The face of the target that this nanobody covers is a patch of strands and loops where greasy side chains sit among polar and charged ones. The target is a T9SS C-terminal target domain-containing protein from Mariniphaga sediminis. All structures and binding effects here are model estimates, and none has been tested in the lab.

Target sequence: MVFFSSASQKIQMRANDQDGTMAVSLFSPGGQLVRQNTLRSTGRNGLVDIFCTRGLSPGLYLVAIEMEKEIQCSKIVIFK

Starting nanobody: DVQLVESGGGLVQPGGSLRLSCAASGDIRRFNGVGWYRQAPGKQRELVATINSGDSTQYADSVKGRFTISRDNAKNTVYLQMNSLRPEDTAVYYCNALYLPSMSYLRRYWGQGTLVTVSS

Backbone model:
């Protein structure tokens, strides 16, 4: 589950129990790649910060989360 | 089908420079982002640098100020200029392209990799 926190200006996800490497990508409303990161899931449950949204315009963004065998895409609204 | 072919890897002394090239089989401008990842022995693959369709760049902190990514649309080629190389930069470097045909679907393309060894 991926969501935007306006209080912290972060995109966060609730971690699952799987250990592994995730590639995360953030695309602007126009489809431009804005942020990329590689994160390691440790298998602990909790909230994980995946992107800082400071300096990004408000709007609808796409977050892509890639694990070894699958890609999940989530639409996130960023506002100030 | 998109193919990415890396070149320019090799053996270099610490402090040296290398320029990696990534040639794409199609129009590189259709990609939402193109970049470089690397994987050292025993380590996980990590992001090195990206350049988006609007020429904005992002770098890993470990390479900022030393590496420069650029794109030549006429040649369908992305470059990584690596200066001030260190032994910890030793890795296989992979070219990577992202294609987002809709706001709900992502394709990622990988090259085969080119080895960079930084050793005295």
């Amino acid at each position: 589950m991926v969501f935007f926190s306006s209080a912290s200006q972060k995109i966060q996800m609730r971690a699952n129990d799987q250990d592994g490497t995730m590639a995360v990508s953030l695309f602007s409303p126009g489809g431009q790649l804005v942020r990329q990161n590689t994160l390691r899931s440790t298998g602990r449950n909790g909230l994980v910060d995946i992107f800082c949204t400071r300096g990004l315009s408000p709007g609808l963004y796409l977050v892509a989360i890639e694990m070894e065998k699958e890609i999940q895409c989530s639409k996130i609204v960023i506002f100030k | 089908d998109v193919q990415l072919v890396e070149s320019g890897g090799g053996l270099v002394q610490p402090g040296g420079s290398l320029r990696l090239s990534c040639a794409a089989s199609g129009d590189i401008r259709r990609f939402n982002g193109v970049g470089w990842y690397r994987q050292a022995p025993g380590k996980q693959r990590e992001l090195v640098a990206t350049i988006n369709s609007g020429d904005s760049t992002q770098y890993a902190d470990s390479v900022k100020g030393r590496f420069t990514i650029s794109r030549d649309n006429a040649k369908n080629t992305v470059y990584l200029q690596m200066n001030s190389l260190r032994p910890e930069d030793t890795a296989v470097y992979y070219c990577n392209a992202l294609y987002l045909p809709s706001m709900s679907y992502l394709r990622r393309y990988w090259g085969q990799g080119t080895l960079v060894t930084v050793s005295s």

Numbering runs straight along each chain, not by an antibody scheme. In the starting model, the nanobody's CDR3 leucines and M103 cover target F27, L33 and L62, while its R108 pairs with target E66. CDR1 and CDR2 work along the target's G31–Q36 stretch. Each design below changes the current lead, and a change is carried forward only if it ranks higher.

### Design 1: N32L, N52S, Q58R

Three binder mutations arrive together. In CDR1, N32 lies against target F27 and G31 and hydrogen-bonds to the backbone of G31. In CDR2, N52 does the same with L33, and Q58 touches R35 and Q36, with a hydrogen bond to the Q36 backbone.

Computed binding goes down, and the start remains the current lead. The model finds no reliable placement, so the new contacts can't be read. One plausible factor is that R58 brings positive charge near target R35, but the three mutations can't be separated.

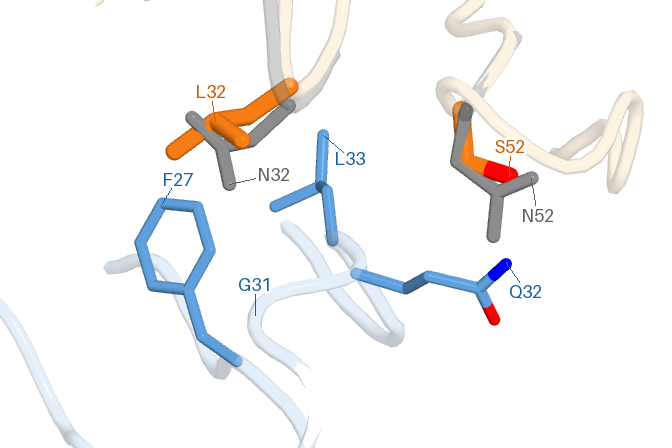
Close-up of N32L and N52S, laid onto the earlier design's pose, with target F27, G31, Q32 and L33; old side chains are gray, new ones orange and target residues blue. Only one of the repeated predictions is pictured each time, with dashes for its possible hydrogen bonds; the discussion ignores those that don't recur across predictions.

### Design 2: S104T

S104 sits in CDR3, where it makes only marginal contact with target C73.

The modelled interaction is essentially unchanged, so the lead stays put. T104 still grazes C73 and now also K75. Adding one small methyl group at the edge probably offers too little new surface to matter.

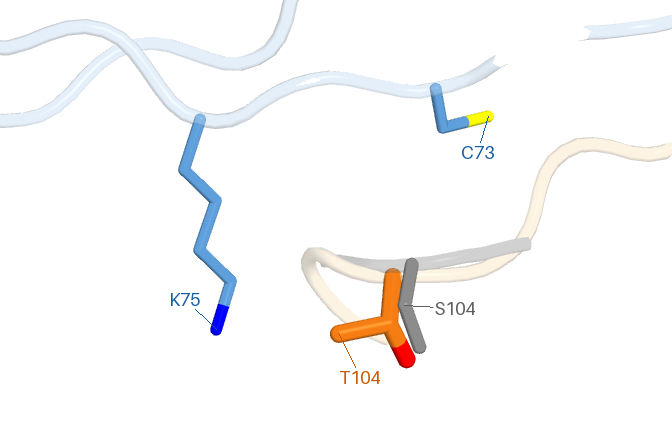
Close-up of S104T with target C73 and K75.

### Design 3: N96P

N96, at the start of CDR3, has a slight contact with target Q36.

By the model, this design is less likely to bind, and it is dropped. Its pose is too uncertain to show what P96 touches. Proline restricts the backbone, which may disturb the loop, though the contacts can't confirm that.

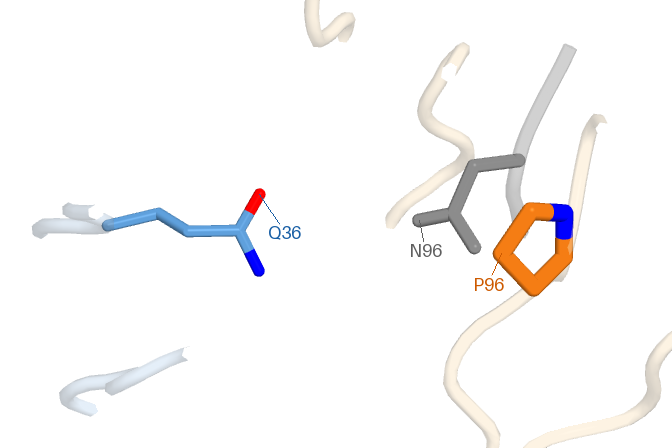
Close-up of N96P with target Q36.

### Design 4: G33A

G33 in CDR1 has no side chain to offer and only brushes target L33.

Computed binding holds level, and the lead is kept. A33 does settle against target L33, but a single methyl group is a small addition, which may be why the contact doesn't register as a gain.

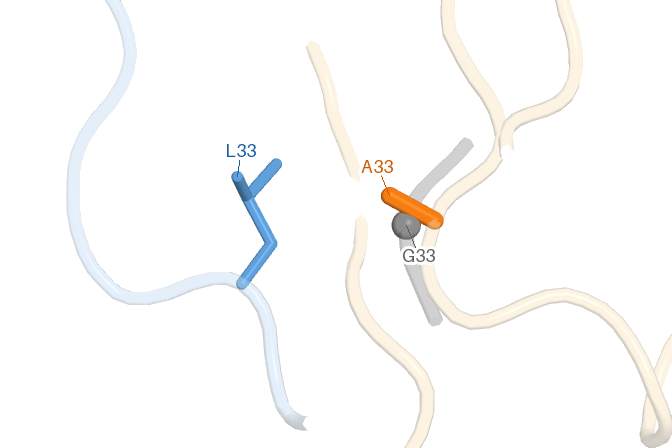
Close-up of G33A with target L33.

### Design 5: N52D, N96S, L106F

N52 holds target L33 through contact and a backbone-directed hydrogen bond, N96 lightly touches Q36, and CDR3 residue L106 rests on F27. All three change at once.

The modelled interaction gets weaker, and the lead survives. With no dependable pose, neither the new contacts nor the share of blame can be assigned.

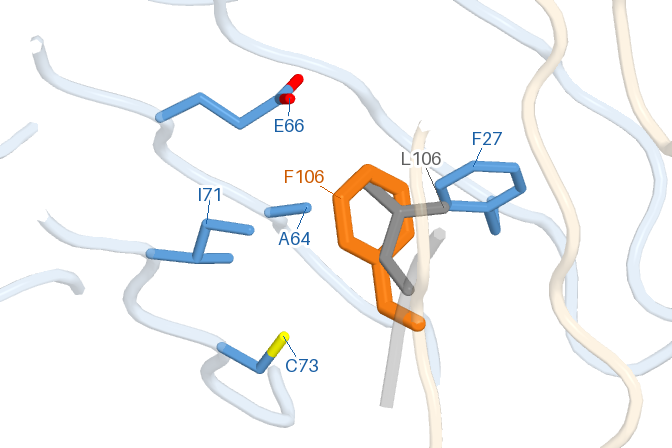
Close-up of L106F with target F27, A64, E66, I71 and C73.

### Design 6: Y105R

Y105, late in CDR3, makes a slight contact with target C73. The mutation swaps an aromatic ring for a long, positively charged chain.

The prediction barely moves, so the lead is unchanged. R105 has no lasting contact with the target in this model. Since Y105 contributed little, there was probably little to lose.

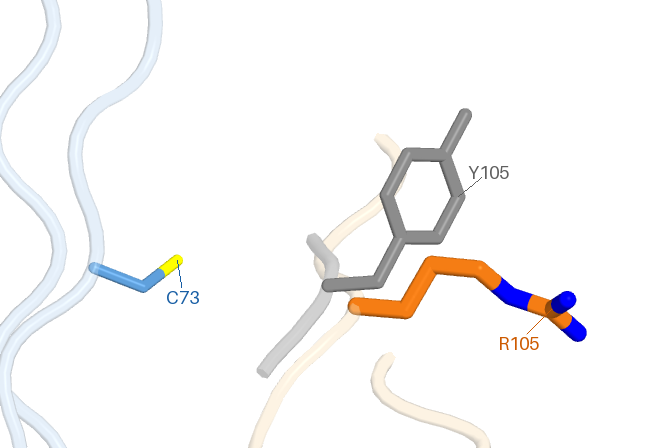
Close-up of Y105R with target C73.

### Design 7: N32L, S53N, L106I

N32 again starts from its contacts with target F27 and G31, including the hydrogen bond to the G31 backbone. S53 in CDR2 lightly touches Q32, and L106 sits on F27.

This one is less likely to bind, by the model, and isn't carried forward. The interface can't be placed with confidence. Leucine can't replace N32's side-chain hydrogen bond, which may contribute, but the trio hides each mutation's own effect.

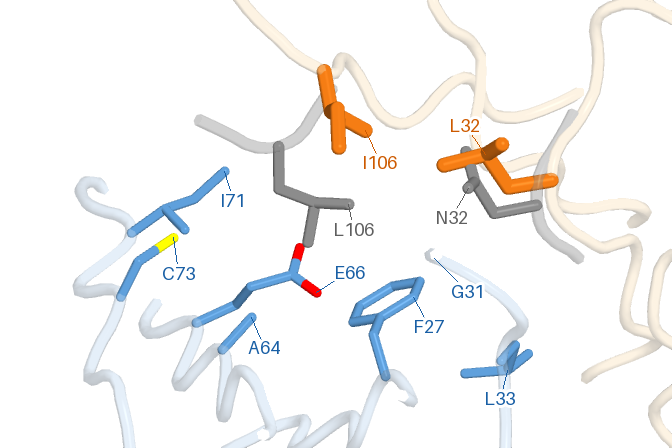
Close-up of N32L and L106I, laid onto the earlier design's pose, with target F27, G31, L33, A64, E66, I71 and C73.

### Design 8: N52D

Here N52D is tried alone. N52 contacts target L33 and hydrogen-bonds to its backbone.

Computed binding drops, and the lead stays. This time the loss belongs to N52D itself. The model gives no trustworthy pose, but the likely problem is the negative charge that aspartate brings in place of a neutral amide.

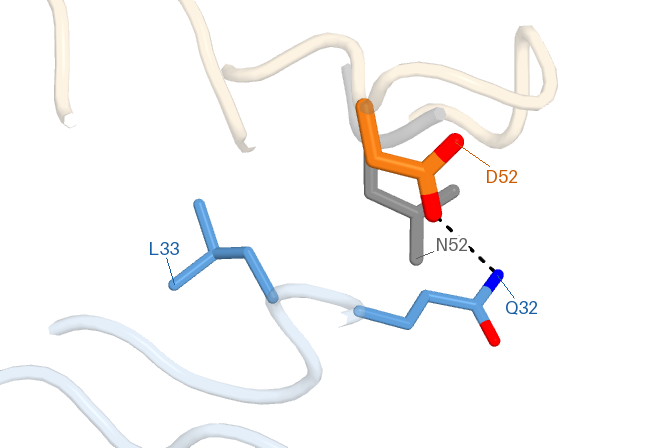
Close-up of N52D with target Q32 and L33.

### Design 9: G54L

G54, at the tip of CDR2, only skims target Q32. Leucine adds a sizeable greasy side chain.

The model sees no real difference, and the lead is retained. L54 now lies against Q32, and neighboring S53 gains a hydrogen bond to Q32. A greasy side chain against a polar one is a mediocre match, which may explain why extra contact brings no predicted gain.

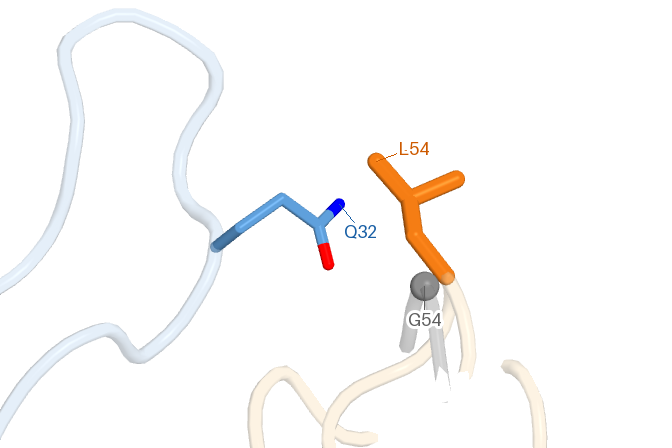
Close-up of G54L with target Q32.

### Design 10: Q58M

Q58 touches target R35 and Q36 and hydrogen-bonds to the Q36 backbone. Methionine is of similar length but can't make that side-chain hydrogen bond.

The modelled interaction gets stronger, and Q58M becomes the current lead. M58 covers target L33, V34 and R35. Elsewhere, the backbone of binder L47 gains a hydrogen bond to T38, and T50 both contacts and hydrogen-bonds to Q36. The likely benefit is a nonpolar side chain against nonpolar L33 and V34.

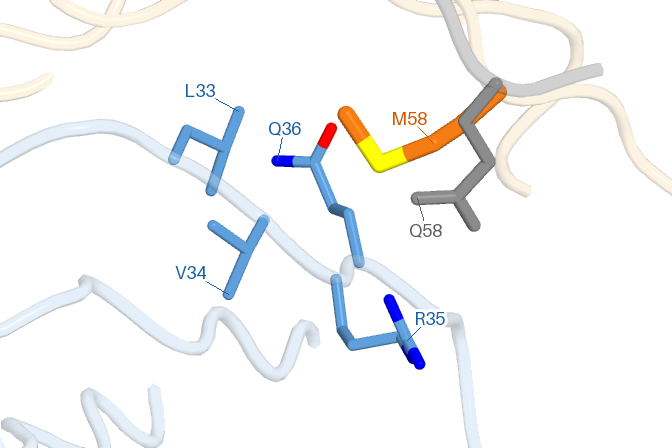
Close-up of Q58M with target L33, V34, R35 and Q36.

### Design 11: G33T

Back in CDR1, G33 still only brushes target L33. Threonine is larger than the alanine tried earlier and adds a hydroxyl.

Computed binding falls sharply, so Q58M remains the lead. No pose is reliable enough to read contacts from. As alanine was tolerated, the extra bulk of threonine is a reasonable suspect.

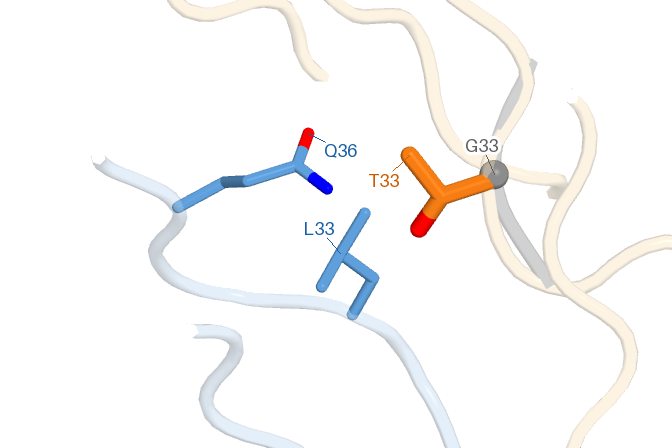
Close-up of G33T, laid onto the earlier design's pose, with target L33 and Q36.

### Design 12: L100Q

L100, in the middle of CDR3, rests on target F27 and L62. The mutation keeps a medium-sized side chain but makes it polar.

By the model, binding becomes much less likely, and the lead stands. The pose is again unresolved. A polar amide is probably a poor replacement for leucine beside two greasy target residues.

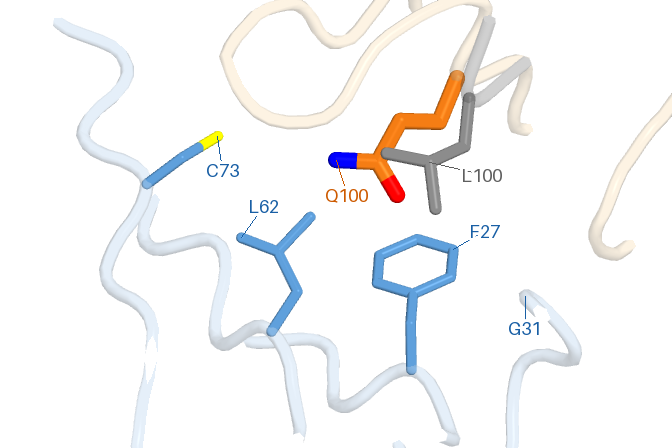
Close-up of L100Q with target F27, G31, L62 and C73.

### Design 13: M58L

M58, carried by the current lead, covers target L33, V34 and R35. Leucine is also greasy, but shorter and branched.

The modelled interaction weakens, so M58 stays. Contacts for L58 can't be trusted. Because both residues are nonpolar, greasiness alone doesn't explain position 58; methionine's greater length may matter.

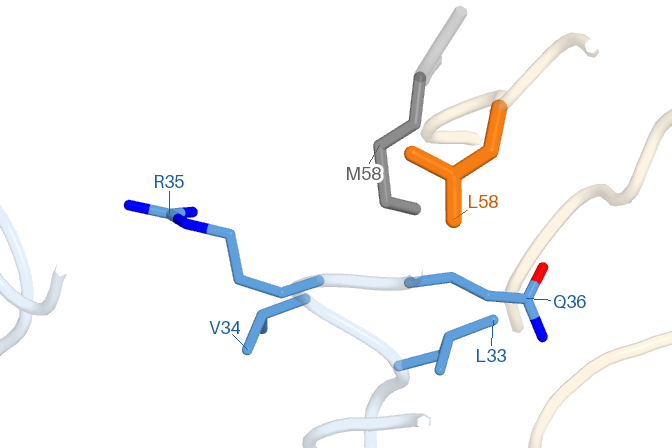
Close-up of M58L with target L33, V34, R35 and Q36.

### Design 14: L98F

L98, near the start of CDR3, sits against target L33. Phenylalanine offers a larger, aromatic side chain.

Computed binding climbs by a large margin, and L98F joins Q58M in the lead. F98 touches both F27 and L33, L100 now reaches G31, and M103 reaches P29. There are costs: N32 keeps G31 but loses F27 and its hydrogen bond, and L47 loses its backbone hydrogen bond to T38. The broader greasy contact probably outweighs them.

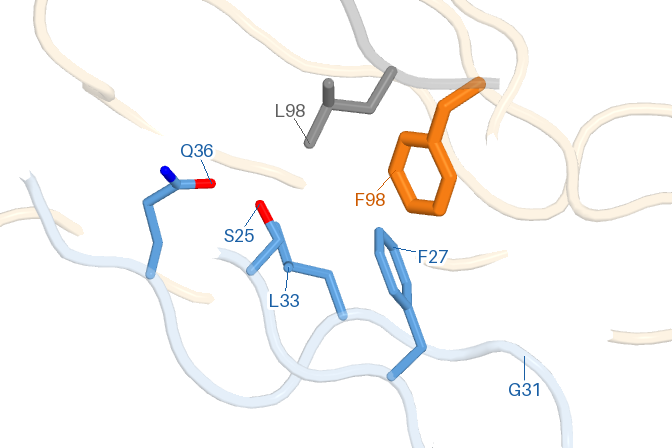
Close-up of L98F with target S25, F27, G31, L33 and Q36.

### Design 15: G54N, S102N, Y105R

G54 skims target Q32, S102 has no lasting target contact, and Y105 lightly touches L62 and C73. All three change together.

The design is more likely to bind, by the model, and all three mutations enter the lead. N54 rests on Q32, N102 grazes K75, and R105 keeps the same light contacts as Y105. L106 also gains I71, while Y37 loses its hydrogen bond to Q36. Polar N54 beside polar Q32 is a sensible match, but the credit can't be divided.

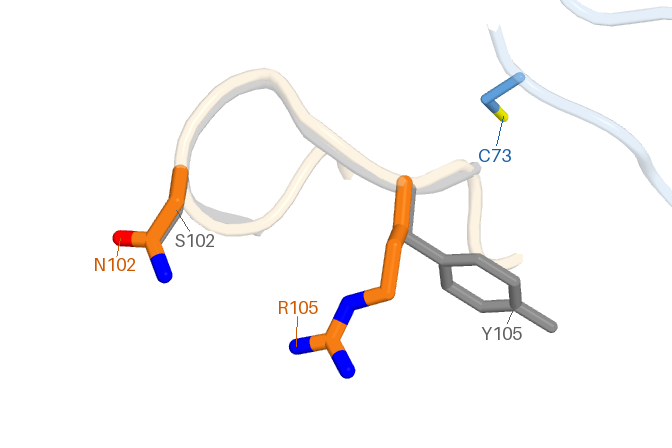
Close-up of Y105R and S102N with target C73.

### Design 16: R108T

R108, at the end of CDR3, lies along target E66 and forms a salt bridge with it. Threonine is shorter and uncharged.

Computed binding goes down, and R108 is kept. T108 has only a slight contact with I71, and L106 loses its contact with E66. Losing the charge pair is the likeliest reason.

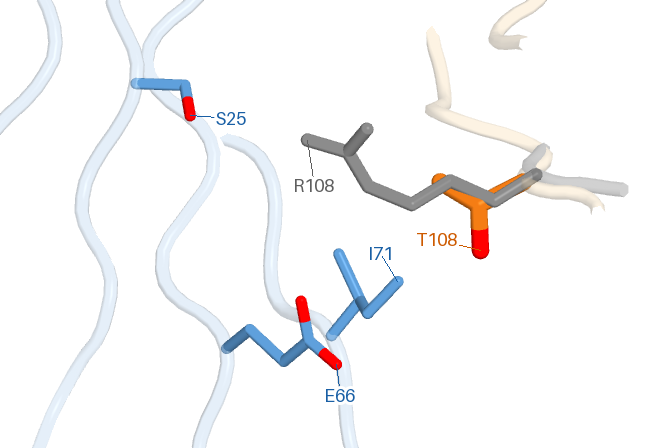
Close-up of R108T with target S25, E66 and I71.

### What this target wants from a binder

The best design overall is the one carrying G54N, Q58M, L98F, S102N and Y105R, with computed binding far above the start.

Final nanobody: DVQLVESGGGLVQPGGSLRLSCAASGDIRRFNGVGWYRQAPGKQRELVATINSNDSTMYADSVKGRFTISRDNAKNTVYLQMNSLRPEDTAVYYCNAFYLPNMSRLRRYWGQGTLVTVSS

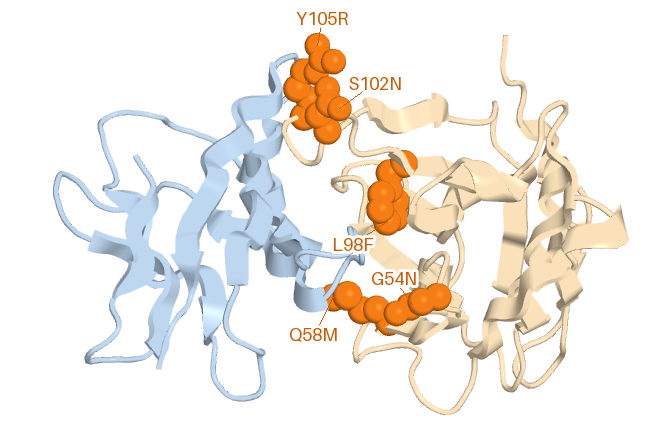
The whole final complex, with the target pale blue, the binder pale orange and the side chains that differ from the start as orange spheres.

The predictions favor a greasy CDR3 center over target F27, G31 and L33: a large aromatic at 98 and a nonpolar residue at 100, where glutamine is costly. M103 and L106 extend that cover in the final model. M103 was never varied, and L106 changed only in mixed designs that fell.

At 58, the model prefers a long, nonpolar methionine to glutamine or leucine; arginine appeared only in a losing combination. At 52, asparagine looks worth keeping for its hydrogen bond to the L33 backbone, and aspartate is best avoided. At 108, a positive charge facing E66 is favored.

Position 33 seems to need a small residue: alanine is neutral, threonine very costly. Proline at 96 is also disfavored. At 54, contact with Q32 isn't enough by itself, since leucine gains nothing; asparagine looks promising, but was tested only alongside S102N and Y105R. Y105R alone made no difference.